Researcher: The target is a Bacteroidota protein containing a regulator of ribonuclease activity B domain: MQTDLTQLKSIFIKMNEDGFDTKSSLKWSFYFIDTRKDKLELLFRELKDYNYVIEKFDFNKDDEWVLQVSKIDSLTPEKLHKRNIAFNELADFYDAKLYDGWDVEKL

The starting minibinder has 75 residues: VPDELLEEGERILRRVARLRAARGEPPREPQPVQYLHLSLEPDPSSGRLRYRMRNRNLSPEEIEEEERALREFLQ

Computed backbone of the complex, before any changes:
């Protein structure tokens, strides 16, 4: 756990050097994967209460559904680390195959 | 500490713990998450680069290789 937070801190430094101002509002996305759409729909129902929206929800060439949710947010390494742990646990509760990480883009 | 004062990730973790308890599951510690595969990808809609970090289930050997690659990328 602490090693992963150390990696995130280093990634945030690199992002700021590359012109991503992580202290500002950015568009953060989070990805969930399963072979069944209905599990991901139930998972999204929980996320809707936290103001996430569906960015993309598609069936891919590997016969898996990919749910990409997004939110405009201002995250720190500590907040993102906790969010990733939380989303991994949420995916496990709904028996989704994988919480497949995150991305960020400039507004 | 009241839920409305908690950071969002902590609120979600407490929600999941309540859902598990209602299902009759024993309490457990949250699992760690690894952020070992970082890429810069063009955004299809804008063409701007974005940071994409994938959570991977890797063998110990794969983890060591990804950690080395990540360190090199971050230099």
């Amino acid at each position: 756990m602490q090693t992963d937070l150390t990696q995130l801190k280093s990634i945030f430094i690199k992002m700021n050097e590359d012109g991503f101002d992580t202290k500002s509002s950015l568009k953060w996305s989070f990805y969930f994967i399963d072979t069944r759409k209905d599990k991901l729909e139930l998972l999204f129902r929980e996320l809707k209460d936290y103001n996430y929206v569906i960015e993309k929800f598609d069936f891919n060439k590997d016969d898996e559904w990919v749910l990409q949710v997004s939110k405009i947010d201002s995250l720190t390494p500590e907040k993102l680390h906790k969010r990733n742990i939380a989303f991994n646990e949420l995916a496990d509760f709904y028996d989704a195959k994988l919480y497949d990480g995150w991305d960020v883009e400039k507004l | 500490v009241p839920d409305e004062l908690l950071e969002e990730g902590e609120r979600i973790l407490r929600r999941v713990a309540r859902l598990r308890a209602a299902r009759g599951e024993p309490p457990r510690e949250p699992q760690p998450v690894q952020y070992l595969h970082l890429s810069l990808e063009p955004d299809p809609s804008s063409g701007r680069l974005r940071y994409r970090m994938r959570n991977r289930n890797l063998s110990p050997e794969e983890i060591e290789e990804e950690e080395r690659a990540l360190r090199e990328f971050l230099q």

Where do they meet?

Modeller: The binder's first helix lies against target helices carrying Tyr50 and Lys82 through Phe93. Its second strand pairs with target Trp102 and Val104, among the acidic Asp100, Asp103 and Glu105. All structures and outcomes here are computed, with no experimental confirmation.

Researcher: Hypothetically, would aspartate 43 to asparagine with serine 45 to aspartate make binding worse or better?

Modeller: Better, by prediction. In the binder's first strand, Asp43 sits near the like charge of target Glu105, whereas neutral Asn43 hydrogen-bonds to it. In the adjoining loop, Asp45 adds a salt bridge to target Lys56. Either could help, and this mutant becomes the parent sequence.

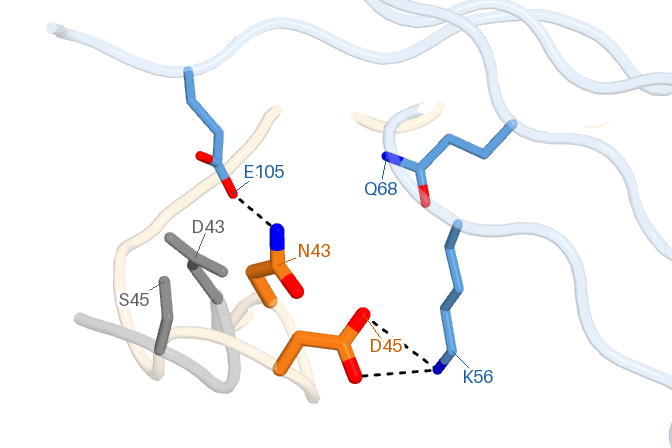
Aspartate 43 to asparagine and serine 45 to aspartate near target Lys56 and Glu105, with old side chains gray, new ones orange and target residues blue. Here and below, any dashes link polar atoms that lie close in one sampled model; some don't hold up in repeat predictions, and the text doesn't count them.

Researcher: Quick check on glutamate 8 to glutamine, glycine 9 to alanine and arginine 20 to glutamine: gain, loss, or wash?

Modeller: A predicted loss. The binder's first helix gives up salt bridges from Glu8 to target Lys71 and Arg83, and from Arg20 to target Glu89 and Asp92. The glutamines still pack and Ala9 meets target Lys82, but that apparently cannot replace the charge pairing.

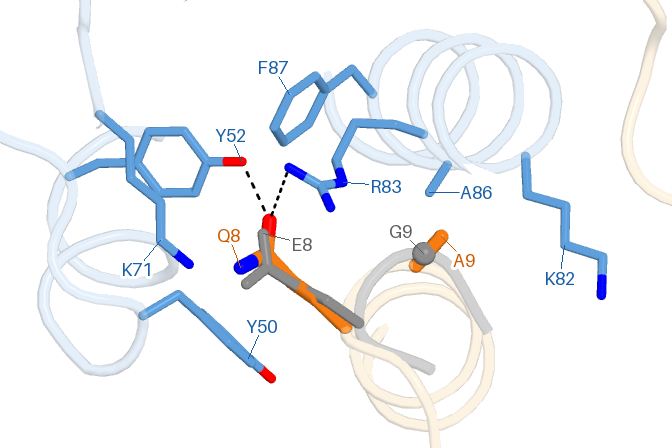
Glutamate 8 to glutamine and glycine 9 to alanine near target Tyr52, Lys71, Lys82 and Arg83.

Researcher: Predict the consequence of glycine 9 to alanine, valine 33 to glycine and phenylalanine 73 to tryptophan.

Modeller: Probably weaker engagement. Binder Val33 rests its loop against target Asn84, Ile85 and Asn88, and glycine has no side chain to do so. That may outweigh Ala9 reaching target Lys82 and Trp73, in the second helix, reaching target Ile11.

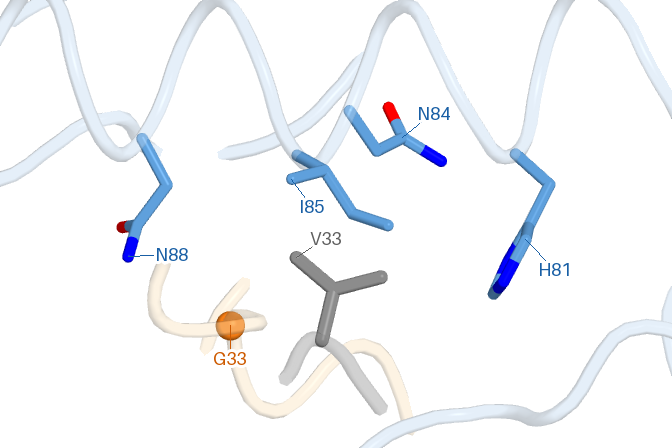
Valine 33 to glycine near target Asn84, Ile85 and Asn88.

Researcher: What's the verdict on arginine 52 to isoleucine with asparagine 55 to arginine?

Modeller: Unfavorable: weaker predicted binding. In the binder's second strand, Arg52 forms a salt bridge with target Asp100 and hydrogen-bonds to the target backbone, while isoleucine only leans on target Asp103. The loop's Arg55 trades a hydrogen bond to target Tyr99 for one to Asn88. Losing Arg52's polar contacts is a plausible cause.

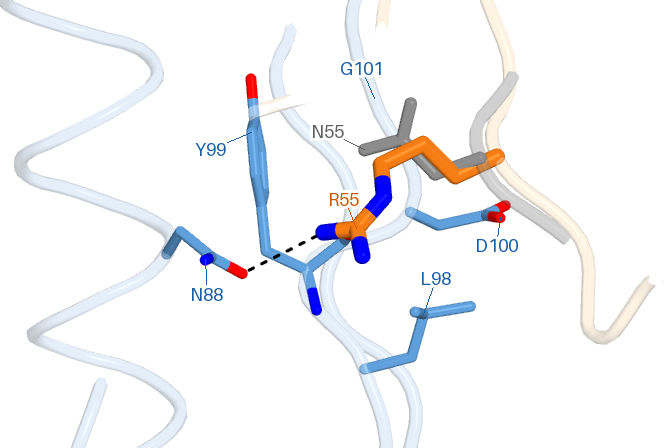
Asparagine 55 to arginine near target Asn88, Tyr99 and Asp100.

Researcher: Would aspartate 45 to serine make binding worse or better?

Modeller: Better, as modelled, although the binder loop loses its salt bridge to target Lys56. The local contacts don't explain this, though elsewhere binder Arg56 gains a bridge to target Asp100. This becomes the parent sequence. It differs from the start only by Asn43, so that mutation helps by itself.

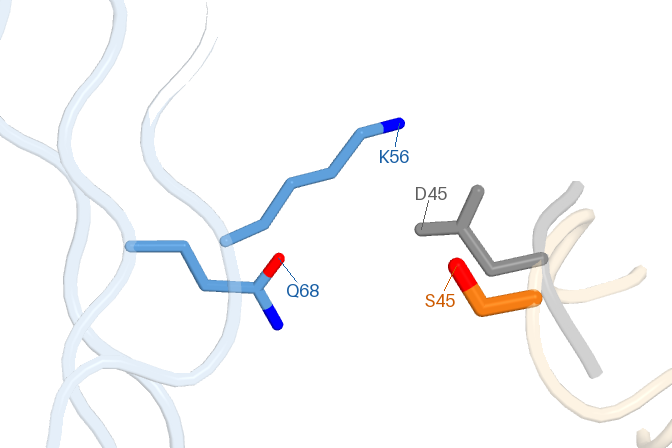
Aspartate 45 to serine near target Lys56 and Gln68.

Researcher: Tyrosine 51 to valine with methionine 53 to phenylalanine: gain, loss, or wash?

Modeller: A large predicted loss. From the binder's second strand, Tyr51 nestles among target Lys14, Met15 and Phe20 and hydrogen-bonds to Asp18. Valine loses all of these, presumably being too short. Binder Phe53 adds contact with target Ile11 without rescuing the mutant.

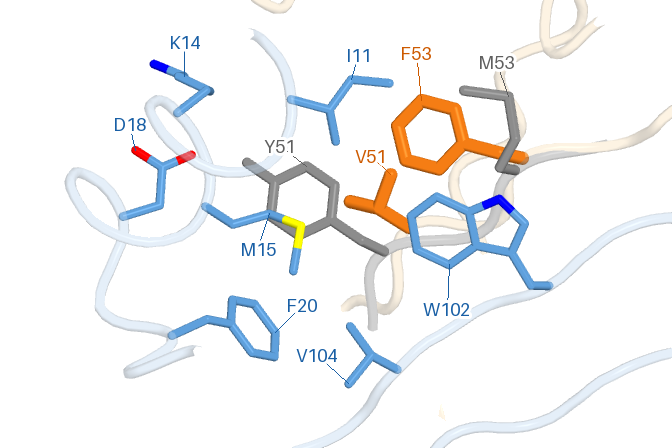
Tyrosine 51 to valine and methionine 53 to phenylalanine near target Ile11, Met15, Asp18, Phe20 and Trp102.

Researcher: What do you predict for serine 46 to threonine, tyrosine 51 to tryptophan and glutamine 75 to arginine?

Modeller: Probably weaker engagement. Binder Trp51 keeps much of the packing but lacks the hydroxyl that bonds to target Asp18. The loop's Thr46 loses serine's hydrogen bond to target Glu105, and position 75 has no lasting contact either way. Either missing bond could matter.

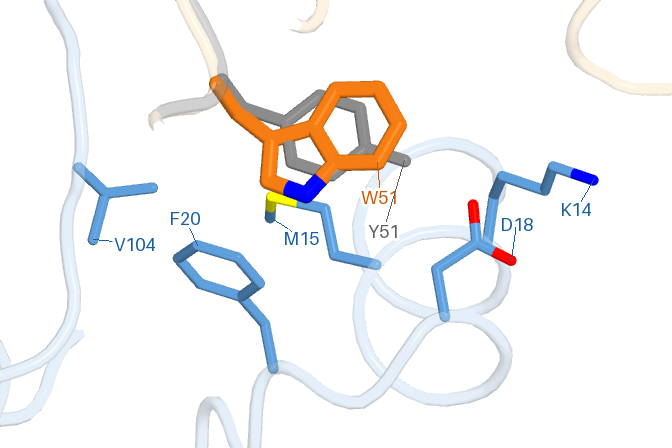
Tyrosine 51 to tryptophan near target Met15, Asp18 and Phe20.

Researcher: Your verdict on arginine 48 to lysine with arginine 54 to asparagine?

Modeller: Unfavorable: much weaker predicted binding. Binder Lys48 loses arginine's salt bridge to target Glu105 but bonds to the backbone of target Lys106. Position 54 only grazes target Asp100 before and after. Less positive charge facing an acidic strand may hurt, but these modest changes don't explain so large a drop.

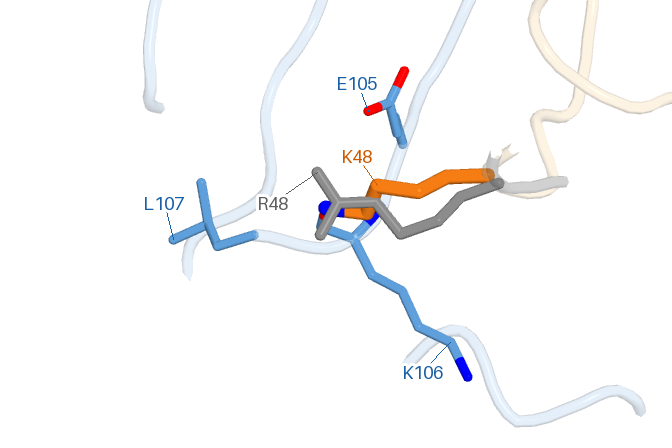
Arginine 48 to lysine near target Glu105 and Lys106.

Researcher: Would glutamate 8 to phenylalanine, leucine 19 to aspartate and serine 46 to aspartate make binding worse or better?

Modeller: Far worse, by prediction. Binder Phe8 lies against the target's aromatic rings but forfeits the bridges to target Lys71 and Arg83. Asp19 puts a charge against target Phe93, where leucine offers a nonpolar surface. Asp46 replaces a hydrogen bond to target Glu105 with likely repulsion. All three may contribute.

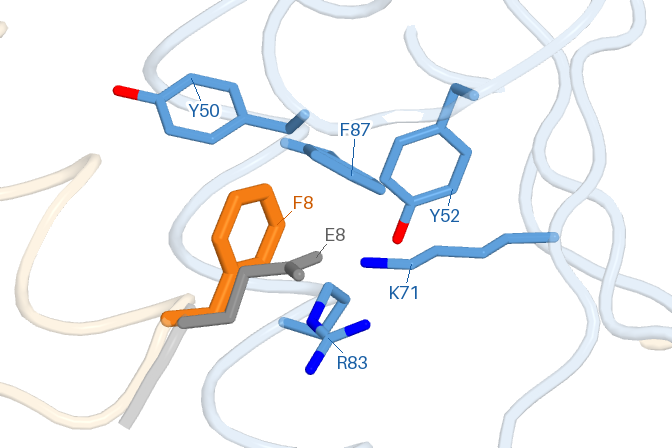
Glutamate 8 to phenylalanine near target Tyr50, Tyr52, Lys71, Arg83 and Phe87.

Researcher: Quick check on glycine 9 to isoleucine, arginine 15 to lysine and arginine 48 to alanine: gain, loss, or wash?

Modeller: A large computed loss. Binder Ile9 presses on target Arg83 and Phe87, while binder Glu7 loses its salt bridge to that arginine and Glu8 its packing there, which suggests crowding. Lys15 keeps the bridge to target Glu46, but Ala48 drops the one to target Glu105, so the blame stays uncertain.

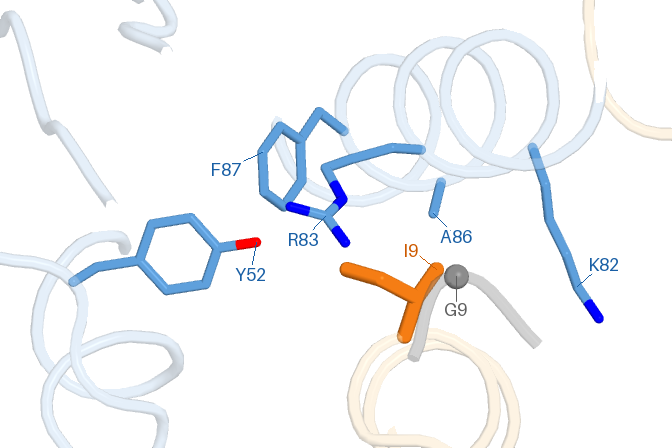
Glycine 9 to isoleucine near target Arg83, Ala86 and Phe87.

Researcher: Predict the consequence of arginine 50 to leucine, arginine 54 to phenylalanine and asparagine 55 to threonine.

Modeller: Probably much weaker engagement. Binder Leu50 cannot make arginine's salt bridge to target Asp103 or its hydrogen bond to target Tyr31. Phe54 rests on target Asp100, and Thr55 keeps bonds to the target backbone. Nonpolar packing seems a poor substitute for arginines along this acidic stretch.

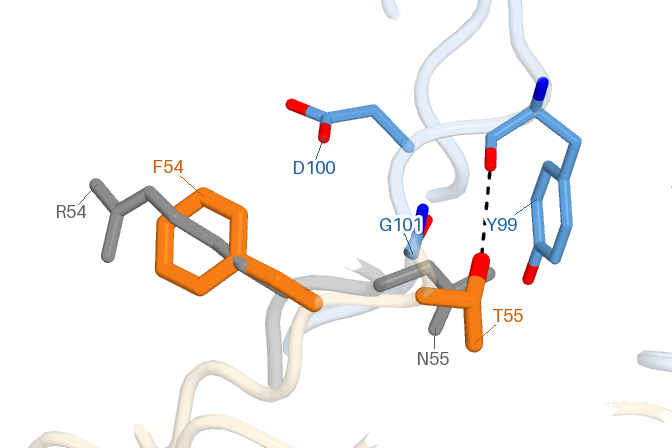
Asparagine 55 to threonine and arginine 54 to phenylalanine near target Tyr99 and Asp100.

Researcher: What's the verdict on glutamine 34 to arginine, serine 46 to threonine and tyrosine 51 to tryptophan?

Modeller: Unfavorable: weaker expected binding. The binder loop's Arg34 merely brushes target Asp4, and the hydrogen bonds to target Glu105 and Asp18 disappear again. Both mutants carrying Thr46 and Trp51 fall behind, which implicates the pair without separating them.

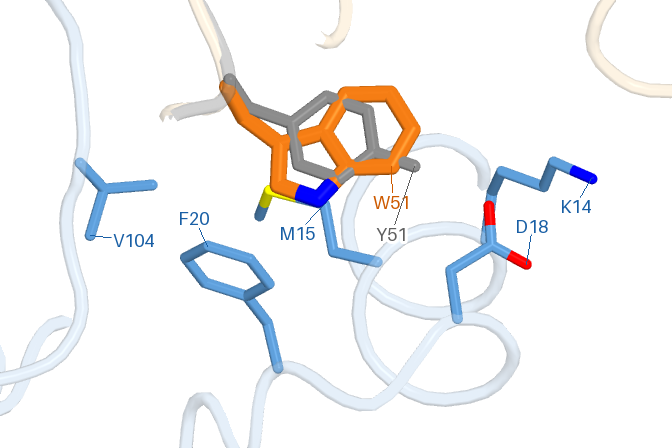
Tyrosine 51 to tryptophan near target Lys14, Asp18 and Val104.

Researcher: Would arginine 11 to glutamine, leucine 36 to lysine and glutamate 41 to glutamine make binding worse or better?

Modeller: Better, as computed, and this becomes the parent sequence. Binder Gln11 lies on target Tyr50 as arginine does, while Arg15, a helical turn away, gains a salt bridge to target Asp49. Positions 36 and 41 make no stable target contact before or after. A more positive first strand might suit the acidic target, but no single mutation can take the credit.

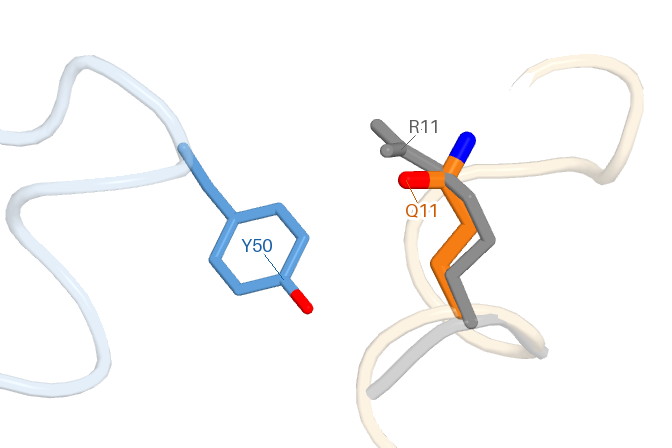
Arginine 11 to glutamine near target Tyr50.

Researcher: Arginine 48 to isoleucine: gain, loss, or wash?

Modeller: A predicted wash, so the parent sequence stays. Binder Ile48 still touches target Glu105 but loses the bond to the backbone of target Lys106. Arg48 already lacks its salt bridge in this parent sequence, which may be why its charge is dispensable.

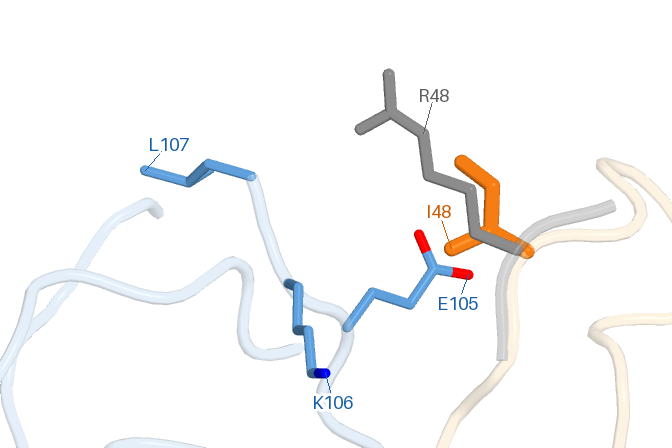
Arginine 48 to isoleucine near target Glu105 and Lys106.

Researcher: What do you predict for glutamate 8 to aspartate, tyrosine 51 to glutamine and arginine 54 to methionine?

Modeller: Probably much weaker engagement, and the binder shifts on the target. Its Asp8 keeps glutamate's salt bridges, but Gln51 leaves the patch around target Met15 and Asp18, and its backbone pairs with target Trp102 instead of Val104. Met54 loses the bridge Arg54 now makes to target Asp100. The strand mutations look the likelier cause.

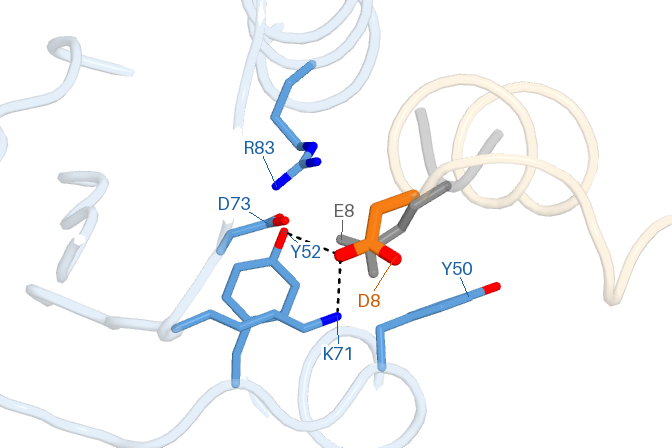
Glutamate 8 to aspartate near target Tyr52, Lys71, Asp73 and Arg83.

Researcher: Your verdict on leucine 38 to proline with arginine 52 to alanine?

Modeller: Unfavorable: much weaker predicted binding. Binder Pro38 loses leucine's contact with target Ile11 and, lacking a backbone NH, may disrupt the first strand. Ala52 gives up the salt bridge to target Asp100, the hydrogen bonds to the target backbone, and packing against target Tyr31 and Asp103.

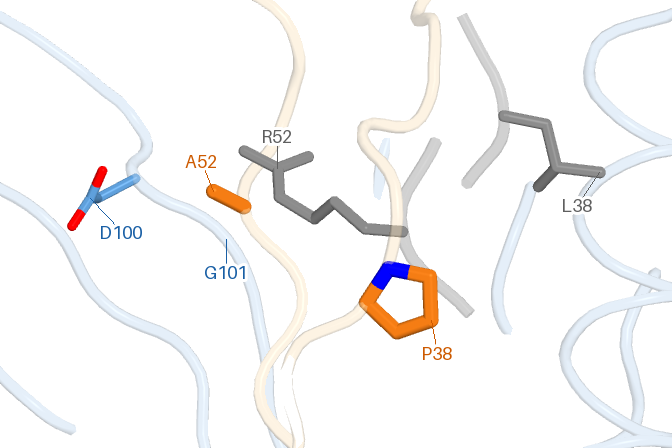
Arginine 52 to alanine and leucine 38 to proline, with target Asp100 and Gly101 and the old binder laid onto the new pose.

Researcher: Which design comes out best?

Modeller: The one carrying arginine 11 to glutamine, leucine 36 to lysine, glutamate 41 to glutamine and aspartate 43 to asparagine. Its interface is confidently modelled, and it is predicted to bind far better than the start: VPDELLEEGEQILRRVARLRAARGEPPREPQPVQYKHLSLQPNPSSGRLRYRMRNRNLSPEEIEEEERALREFLQ

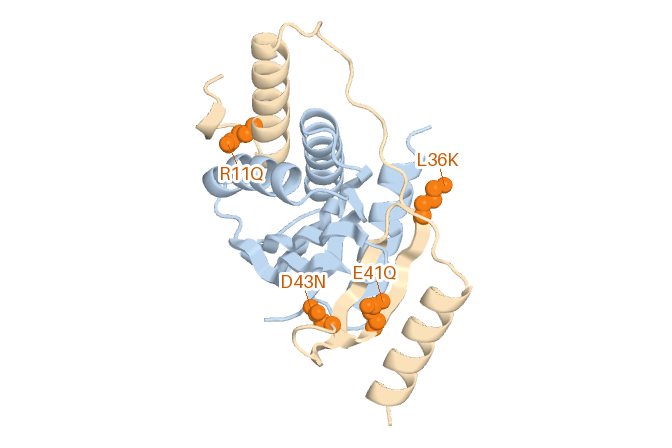
The final complex, with the target pale blue, the binder pale orange and side chains that differ from the start as orange spheres.

Researcher: What does this target want from a binder?

Modeller: Along the target's acidic strand, the predictions favor a paired binder strand with arginines at 50, 52 and 54, plus neutral hydrogen-bonding residues, Asn43 and Ser46, beside target Glu105. Binder position 48 tolerates isoleucine. Position 51 appears to want tyrosine, with its ring against target Met15 and Phe20 and its hydroxyl at Asp18.

On the binder's first helix, they favor an acid at 8 facing target Lys71 and Arg83, glycine at 9, and arginine at 20 facing target Glu89 and Asp92. They also favor nonpolar packing from binder Leu19, Val33 and Leu38, and Gln11, Lys36 and Gln41 as a set.

Most of this is inferred from combined mutations. With that caution, the predictions argue against acids near target Glu105, bulk at binder position 9, proline in the first strand, and trading the arginines at 50, 52 and 54 for nonpolar side chains.